Changing a minibinder against a Bacteroidales lysozyme

A histidine sits on a helix of this Bacteroidales lysozyme, just ahead of a long stretch of loop rich in leucines and other hydrophobic side chains. Histidine is a versatile partner, with a flat ring to lean against and nitrogens that form hydrogen bonds, and our 87-residue helical minibinder starts out using both. None of these binders has been made or assayed, so all structures and effects on binding are predictions.

The target: MSRWILSVALLLSAGPIRAQDARFESAVTCIKRYEGMHDHRHLPYVGYGHKLLLGESFPAMTEKLADSLLRADLRKKCAVFRRFGADSLLLGVLAYNVGEYRLLGYGTQPKSRLVRKLEAGDRDIHSEYTAFCHYKGKAVSSIRRRREEEFKILFIK

The starting binder: MSEELIEKMKEFLVEEHEANEEEAEKFIEKLEEAKEKNKGADPLVQGQAYFKAFDEFLISMGWTEEDLENYSYDGFNEIVEMMEEEN

The histidine is the target's H40. The binder's helix 3 runs past it and along the loop, meeting L43, P44, L52, L54, F58 and P59, with support from helices 4 and 5. Each step alters the template, meaning the best design so far.

Step 1 makes the change V14→I in binder helix 1, where the valine has no lasting contact with the target. It is predicted to be harmless but brings no gain, so the template stays. The isoleucine does not reach the target either, and its extra carbon is probably easy to accommodate.

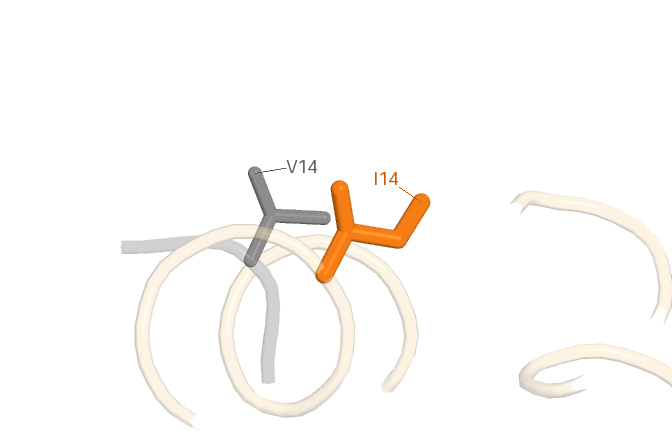
V14→I, with the old side chain in gray and the new in orange; target residues, blue in close-ups, are too distant to appear here. In every panel, a dashed line is a polar contact in that particular model; only those that persist from model to model count as bonds in the text.

Step 2 is L44→E/E66→W/E84→V. The binder's L44 rests against target H40 and L43, while E66 and E84 hydrogen-bond to target Y106 and H40, respectively. The combination is predicted to be very harmful and is dropped. The binder can no longer be placed reliably. A charge beside hydrophobic residues could be responsible, as could removing the hydrogen-bonding glutamates.

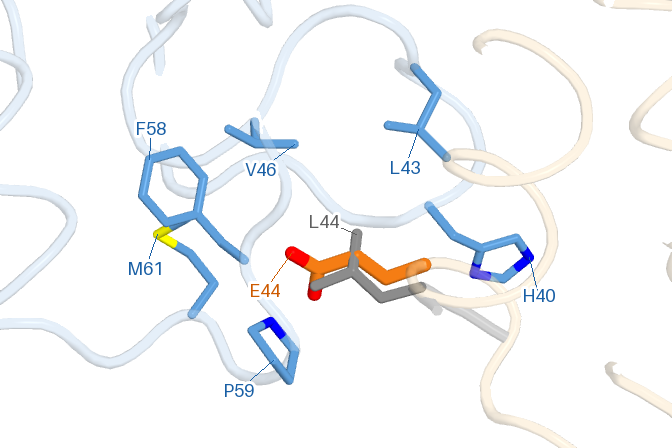
L44→E, overlaid on the earlier design's pose, among target H40, L43, V46, F58, P59 and M61.

Step 3 brings P43→E/D55→Q to helix 3, where the proline touches target H40 and the aspartate touches target L54. This pair is predicted to be helpful and enters the template. Both new residues keep those partners. Nearby, binder F51 shifts from target L43 to L52, and binder L68 and F76 pick up target L54 and L43, respectively. The binder may sit more snugly along the leucines, though neither change can take sole credit.

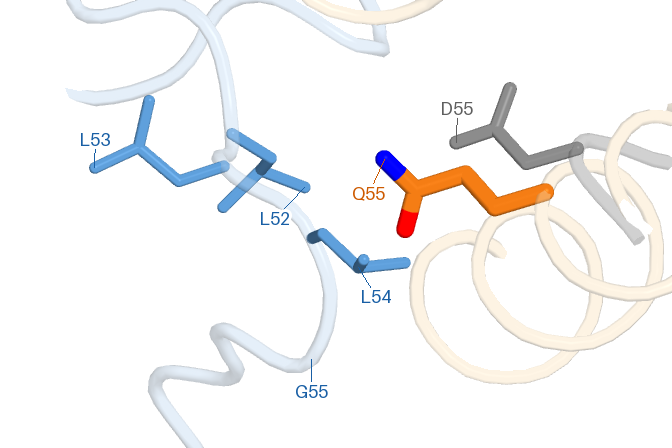
D55→Q beside target L52, L53, L54 and G55.

Step 4 tries E43→D/L44→I/F51→M. In the template, E43 touches target H40, L44 touches H40 and L43, and F51 lies on P44 and L52. Conservative as they look, the changes are predicted to be very harmful, and they are discarded. No dependable bound arrangement emerges. Aspartate and isoleucine generally suit helices less well than the residues they replace, so helix stability may suffer along with fit.

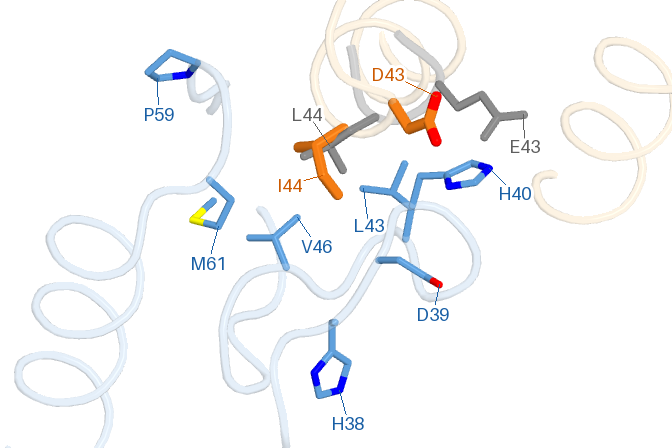
L44→I and E43→D near target residues including H40, L43, V46 and P59.

In step 5, V80→L replaces a helix 5 valine that makes no steady contact. The prediction is that this is helpful, and it is carried forward. The leucine now meets target H40, probably because its extra length spans a gap that valine cannot.

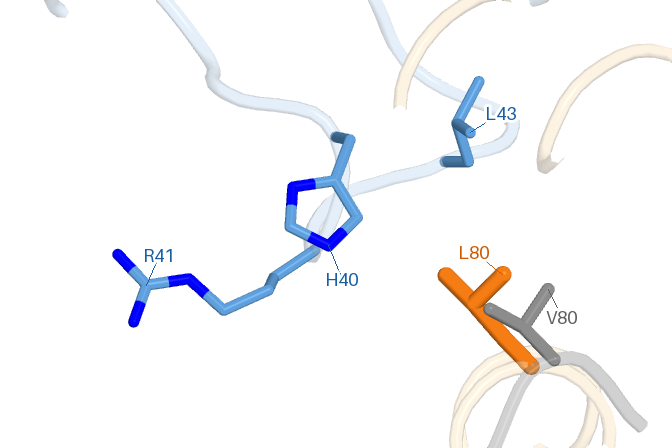
V80→L with target H40, R41 and L43.

Step 6 applies F51→S/I59→V to the binder's ring on target P44 and L52 and its isoleucine on target L54. Predicted to be very harmful, the pair is left behind. Serine only grazes its partners and valine loses touch with the target. New hydrogen bonds, from binder Q55 to target L52 and from binder L68 to target K51, apparently cannot repay the lost hydrophobic packing.

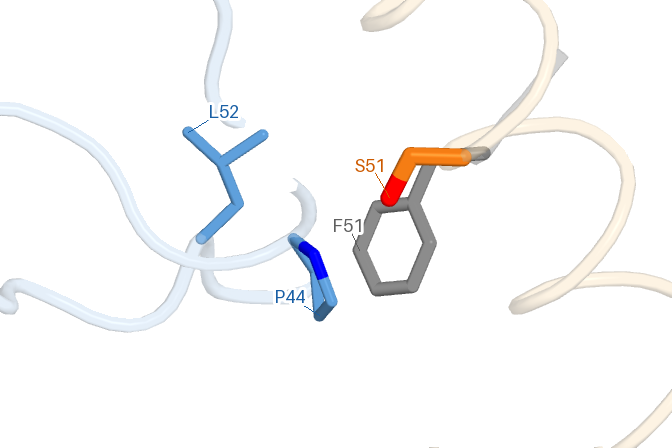
F51→S opposite target P44 and L52.

Step 7 is Q55→I, at the binder glutamine lying against target L54. On its own it is predicted to be very harmful, so glutamine stays. Isoleucine still touches that leucine, but binder I59 and E65 no longer do. A side chain that branches close to the backbone may hold the loop away from its neighbors, even though its greasy chemistry looks like a match.

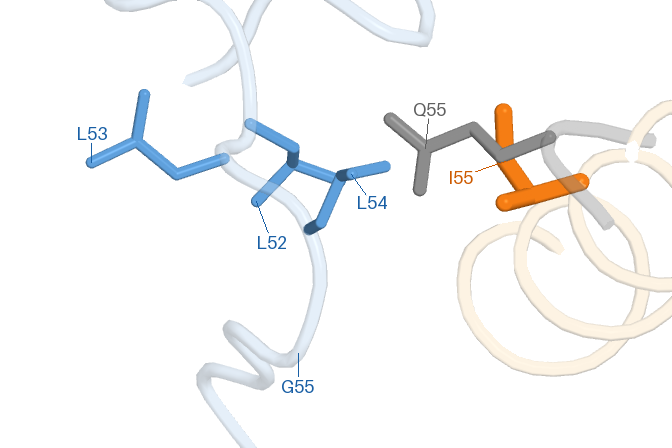
Q55→I alongside target L52, L53, L54 and G55.

Step 8 tests F51→L/E84→Q. The binder's F51 covers target P44 and L52, and its E84 hydrogen-bonds to target H40. The result is predicted to be very harmful and is not kept. Both replacements retain those contacts, while binder L80 comes off H40. That loss hardly explains so large a drop, and the blame cannot be divided between the changes.

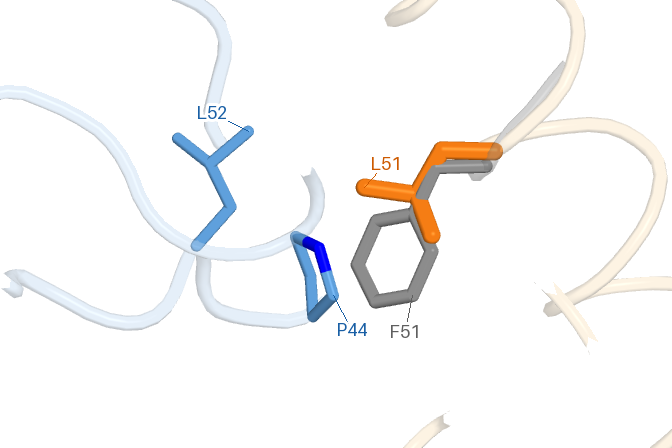
F51→L facing target P44 and L52.

Step 9 reverses two charges with E43→K/E66→K. Binder E43 now both touches and hydrogen-bonds to target H40, whereas E66 just brushes target Y106. The swap is predicted to be harmless, with no advantage, and the template is unchanged. K43 leans on the histidine without the hydrogen bond, and K66 finds no steady partner. Neither position seems to require a negative charge.

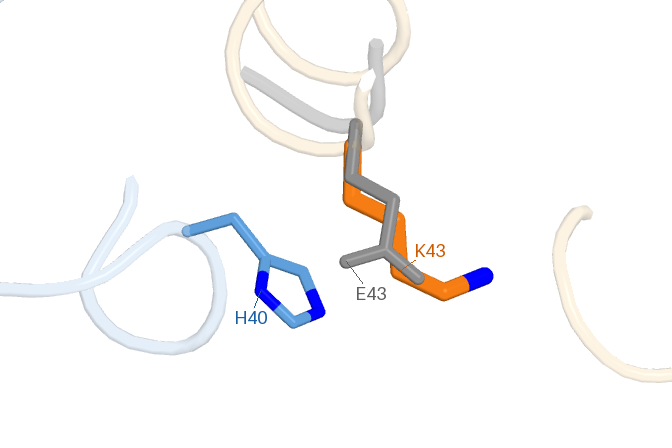
E43→K next to target H40.

Step 10 makes E18→G in a binder loop that does not engage the target. It is predicted to be harmful and is set aside. Glycine makes no contact either, yet binder L80 loses target H40. Added flexibility might disturb the binder's fold, but the contacts offer no direct explanation.

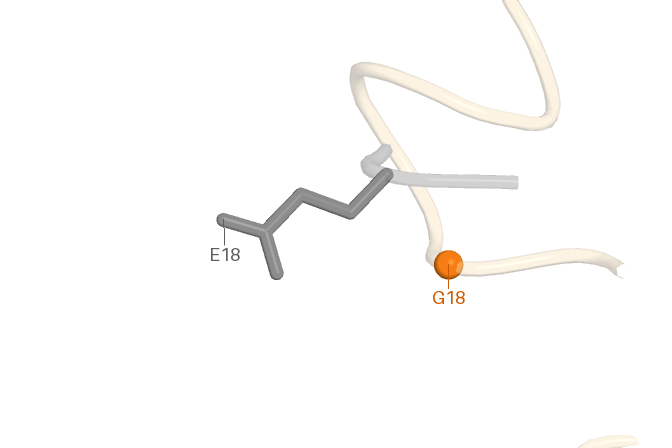
E18→G, with no target residue near enough to draw.

Step 11, E43→Y/E66→L, returns to the glutamates that bond to target H40 and skim target Y106. These replacements are predicted to be harmful, so the glutamates remain. Tyrosine rests on H40 without a hydrogen bond and leucine settles against Y106, but binder L80 parts from H40. Perhaps the bulky ring disturbs the packing around the histidine.

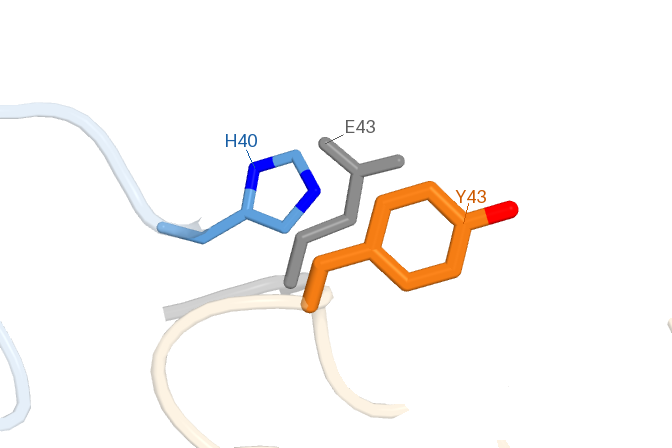
E43→Y beside target H40.

Step 12 combines Q48→S/F76→Y. Binder Q48 lies against target L52 and F58 and hydrogen-bonds to the F58 backbone, while binder F76 touches target L43. Together the changes are predicted to be very harmful, and neither is retained. The binder's placement becomes uncertain. Serine is probably too short to reach that backbone, and tyrosine's hydroxyl may be unwelcome beside a leucine.

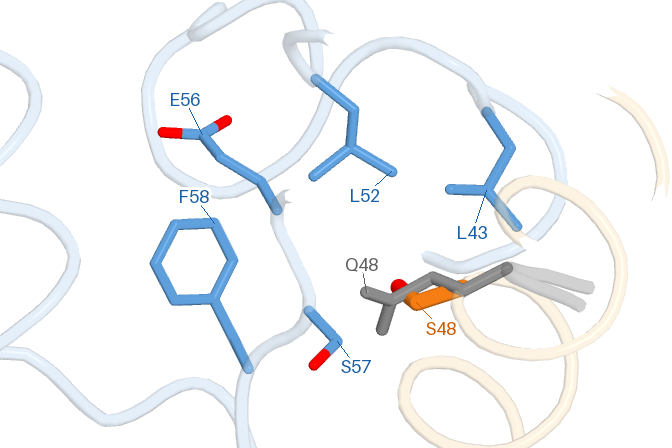
Q48→S amid target L43, L52, E56, S57 and F58.

Step 13 takes F51→M alone, replacing the ring over target P44 and L52. The change is predicted to be harmful, and phenylalanine stays. Methionine keeps both partners and adds target L43, and binder L44 gains target V46 and M61. However, binder Q48 trades packing on target F58 for S57, and binder Y71 and Y73 lose target K51. The flexible chain may rearrange the interface without improving its fit.

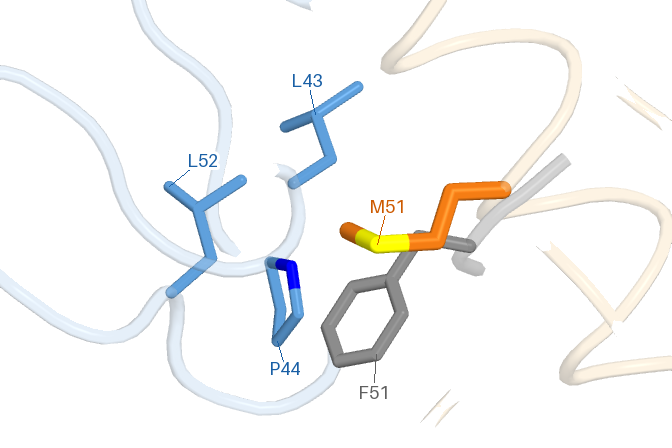
F51→M with target L43, P44 and L52.

Step 14 is L44→F/N77→Q/E84→D. Beforehand, binder L44 touches target H40 and L43, N77 grazes target R41, and E84 hydrogen-bonds to H40. The set is predicted to be helpful and becomes the template. F44 nestles among target V46, F58, P59, A60 and M61, and the longer Q77 hydrogen-bonds to the backbone of target H42. Meanwhile D84 scarcely reaches H40, binder L80 moves from H40 to R41, and binder V45 and Q48 give up packing on target P59 and F58. The ring's broad hydrophobic contact and the new bond plausibly outweigh those losses, though no change is tested alone.

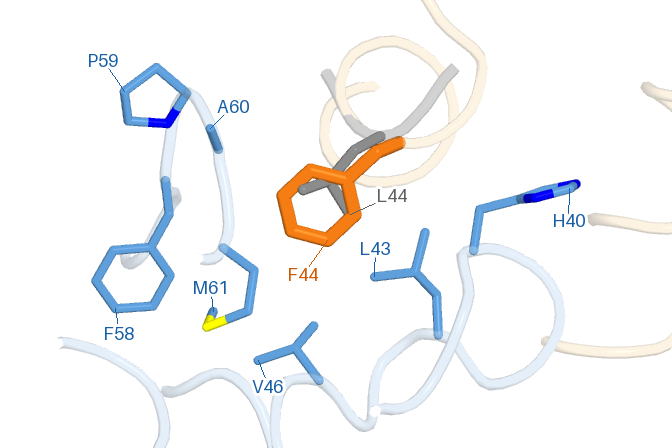
L44→F among target H40, L43, V46, F58, P59, A60 and M61.

Step 15 pairs F51→L/L68→F. The binder's F51 still covers target P44 and L52, and L68, in helix 4, lightly touches target K51 and L54. The outcome is about even: the pair is predicted to be harmless and is not adopted. Leucine keeps the ring's partners, while F68 lies against L54 and bonds through its backbone to K51. Binder E69 loses its own bond to K51, and E66 regains one to target Y106. The larger residue at 68 may offset the smaller one at 51, or leucine may simply be tolerated here.

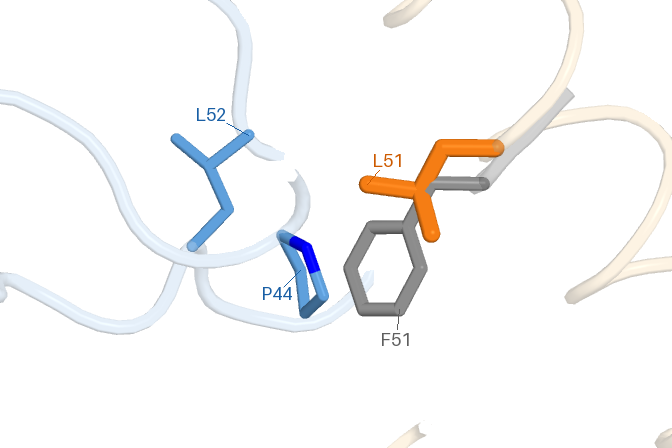
F51→L against target P44 and L52.

Step 16 introduces E43→Y/Q48→W/Q55→I. Binder E43 bonds to target H40, Q48 touches target L52 and S57 and bonds to the F58 backbone, and Q55 meets target L54. The trio is predicted to be very harmful and is rejected. No trustworthy complex results. Tryptophan may be too bulky for its place, but the other two changes have already appeared in poorer designs.

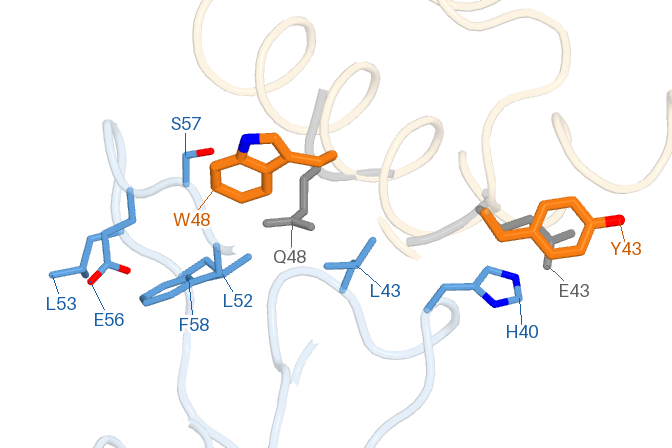
Q48→W and E43→Y near target residues including H40, L52, S57 and F58.

The best design is the template from step 14, carrying P43→E/L44→F/D55→Q/N77→Q/V80→L/E84→D. It is predicted to be far better than the start, and its interface is modelled with confidence.

Its sequence: MSEELIEKMKEFLVEEHEANEEEAEKFIEKLEEAKEKNKGADEFVQGQAYFKAFQEFLISMGWTEEDLENYSYDGFQEILEMMDEEN

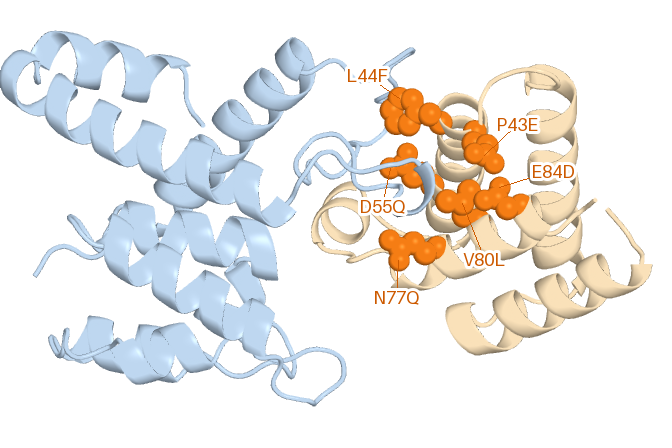
The final complex, with the target pale blue, the binder pale orange and side chains that differ from the start as orange spheres.

The predictions favor a binder whose helix 3 follows the target's hydrophobic loop closely. That means phenylalanine at binder position 44 for the patch around target V46 and M61, phenylalanine at 51 over target P44 and L52, and glutamine at 55 with isoleucine at 59 around target L54. Glutamines at 48 and 77 have the length to reach the target's backbone. On helix 5, F76 and L80 cover target L43, and L80 is the one gain shown by a single change. Binder positions 43 and 66 accept either charge.

The predictions argue most directly against isoleucine at binder position 55, methionine at 51 and glycine at 18, while leucine at 51 has mixed results. Less certainly, because these changes come in groups, they discourage a charge at 44, tyrosine at 43, a much smaller or larger residue at 48, and small side chains at 51 and 59.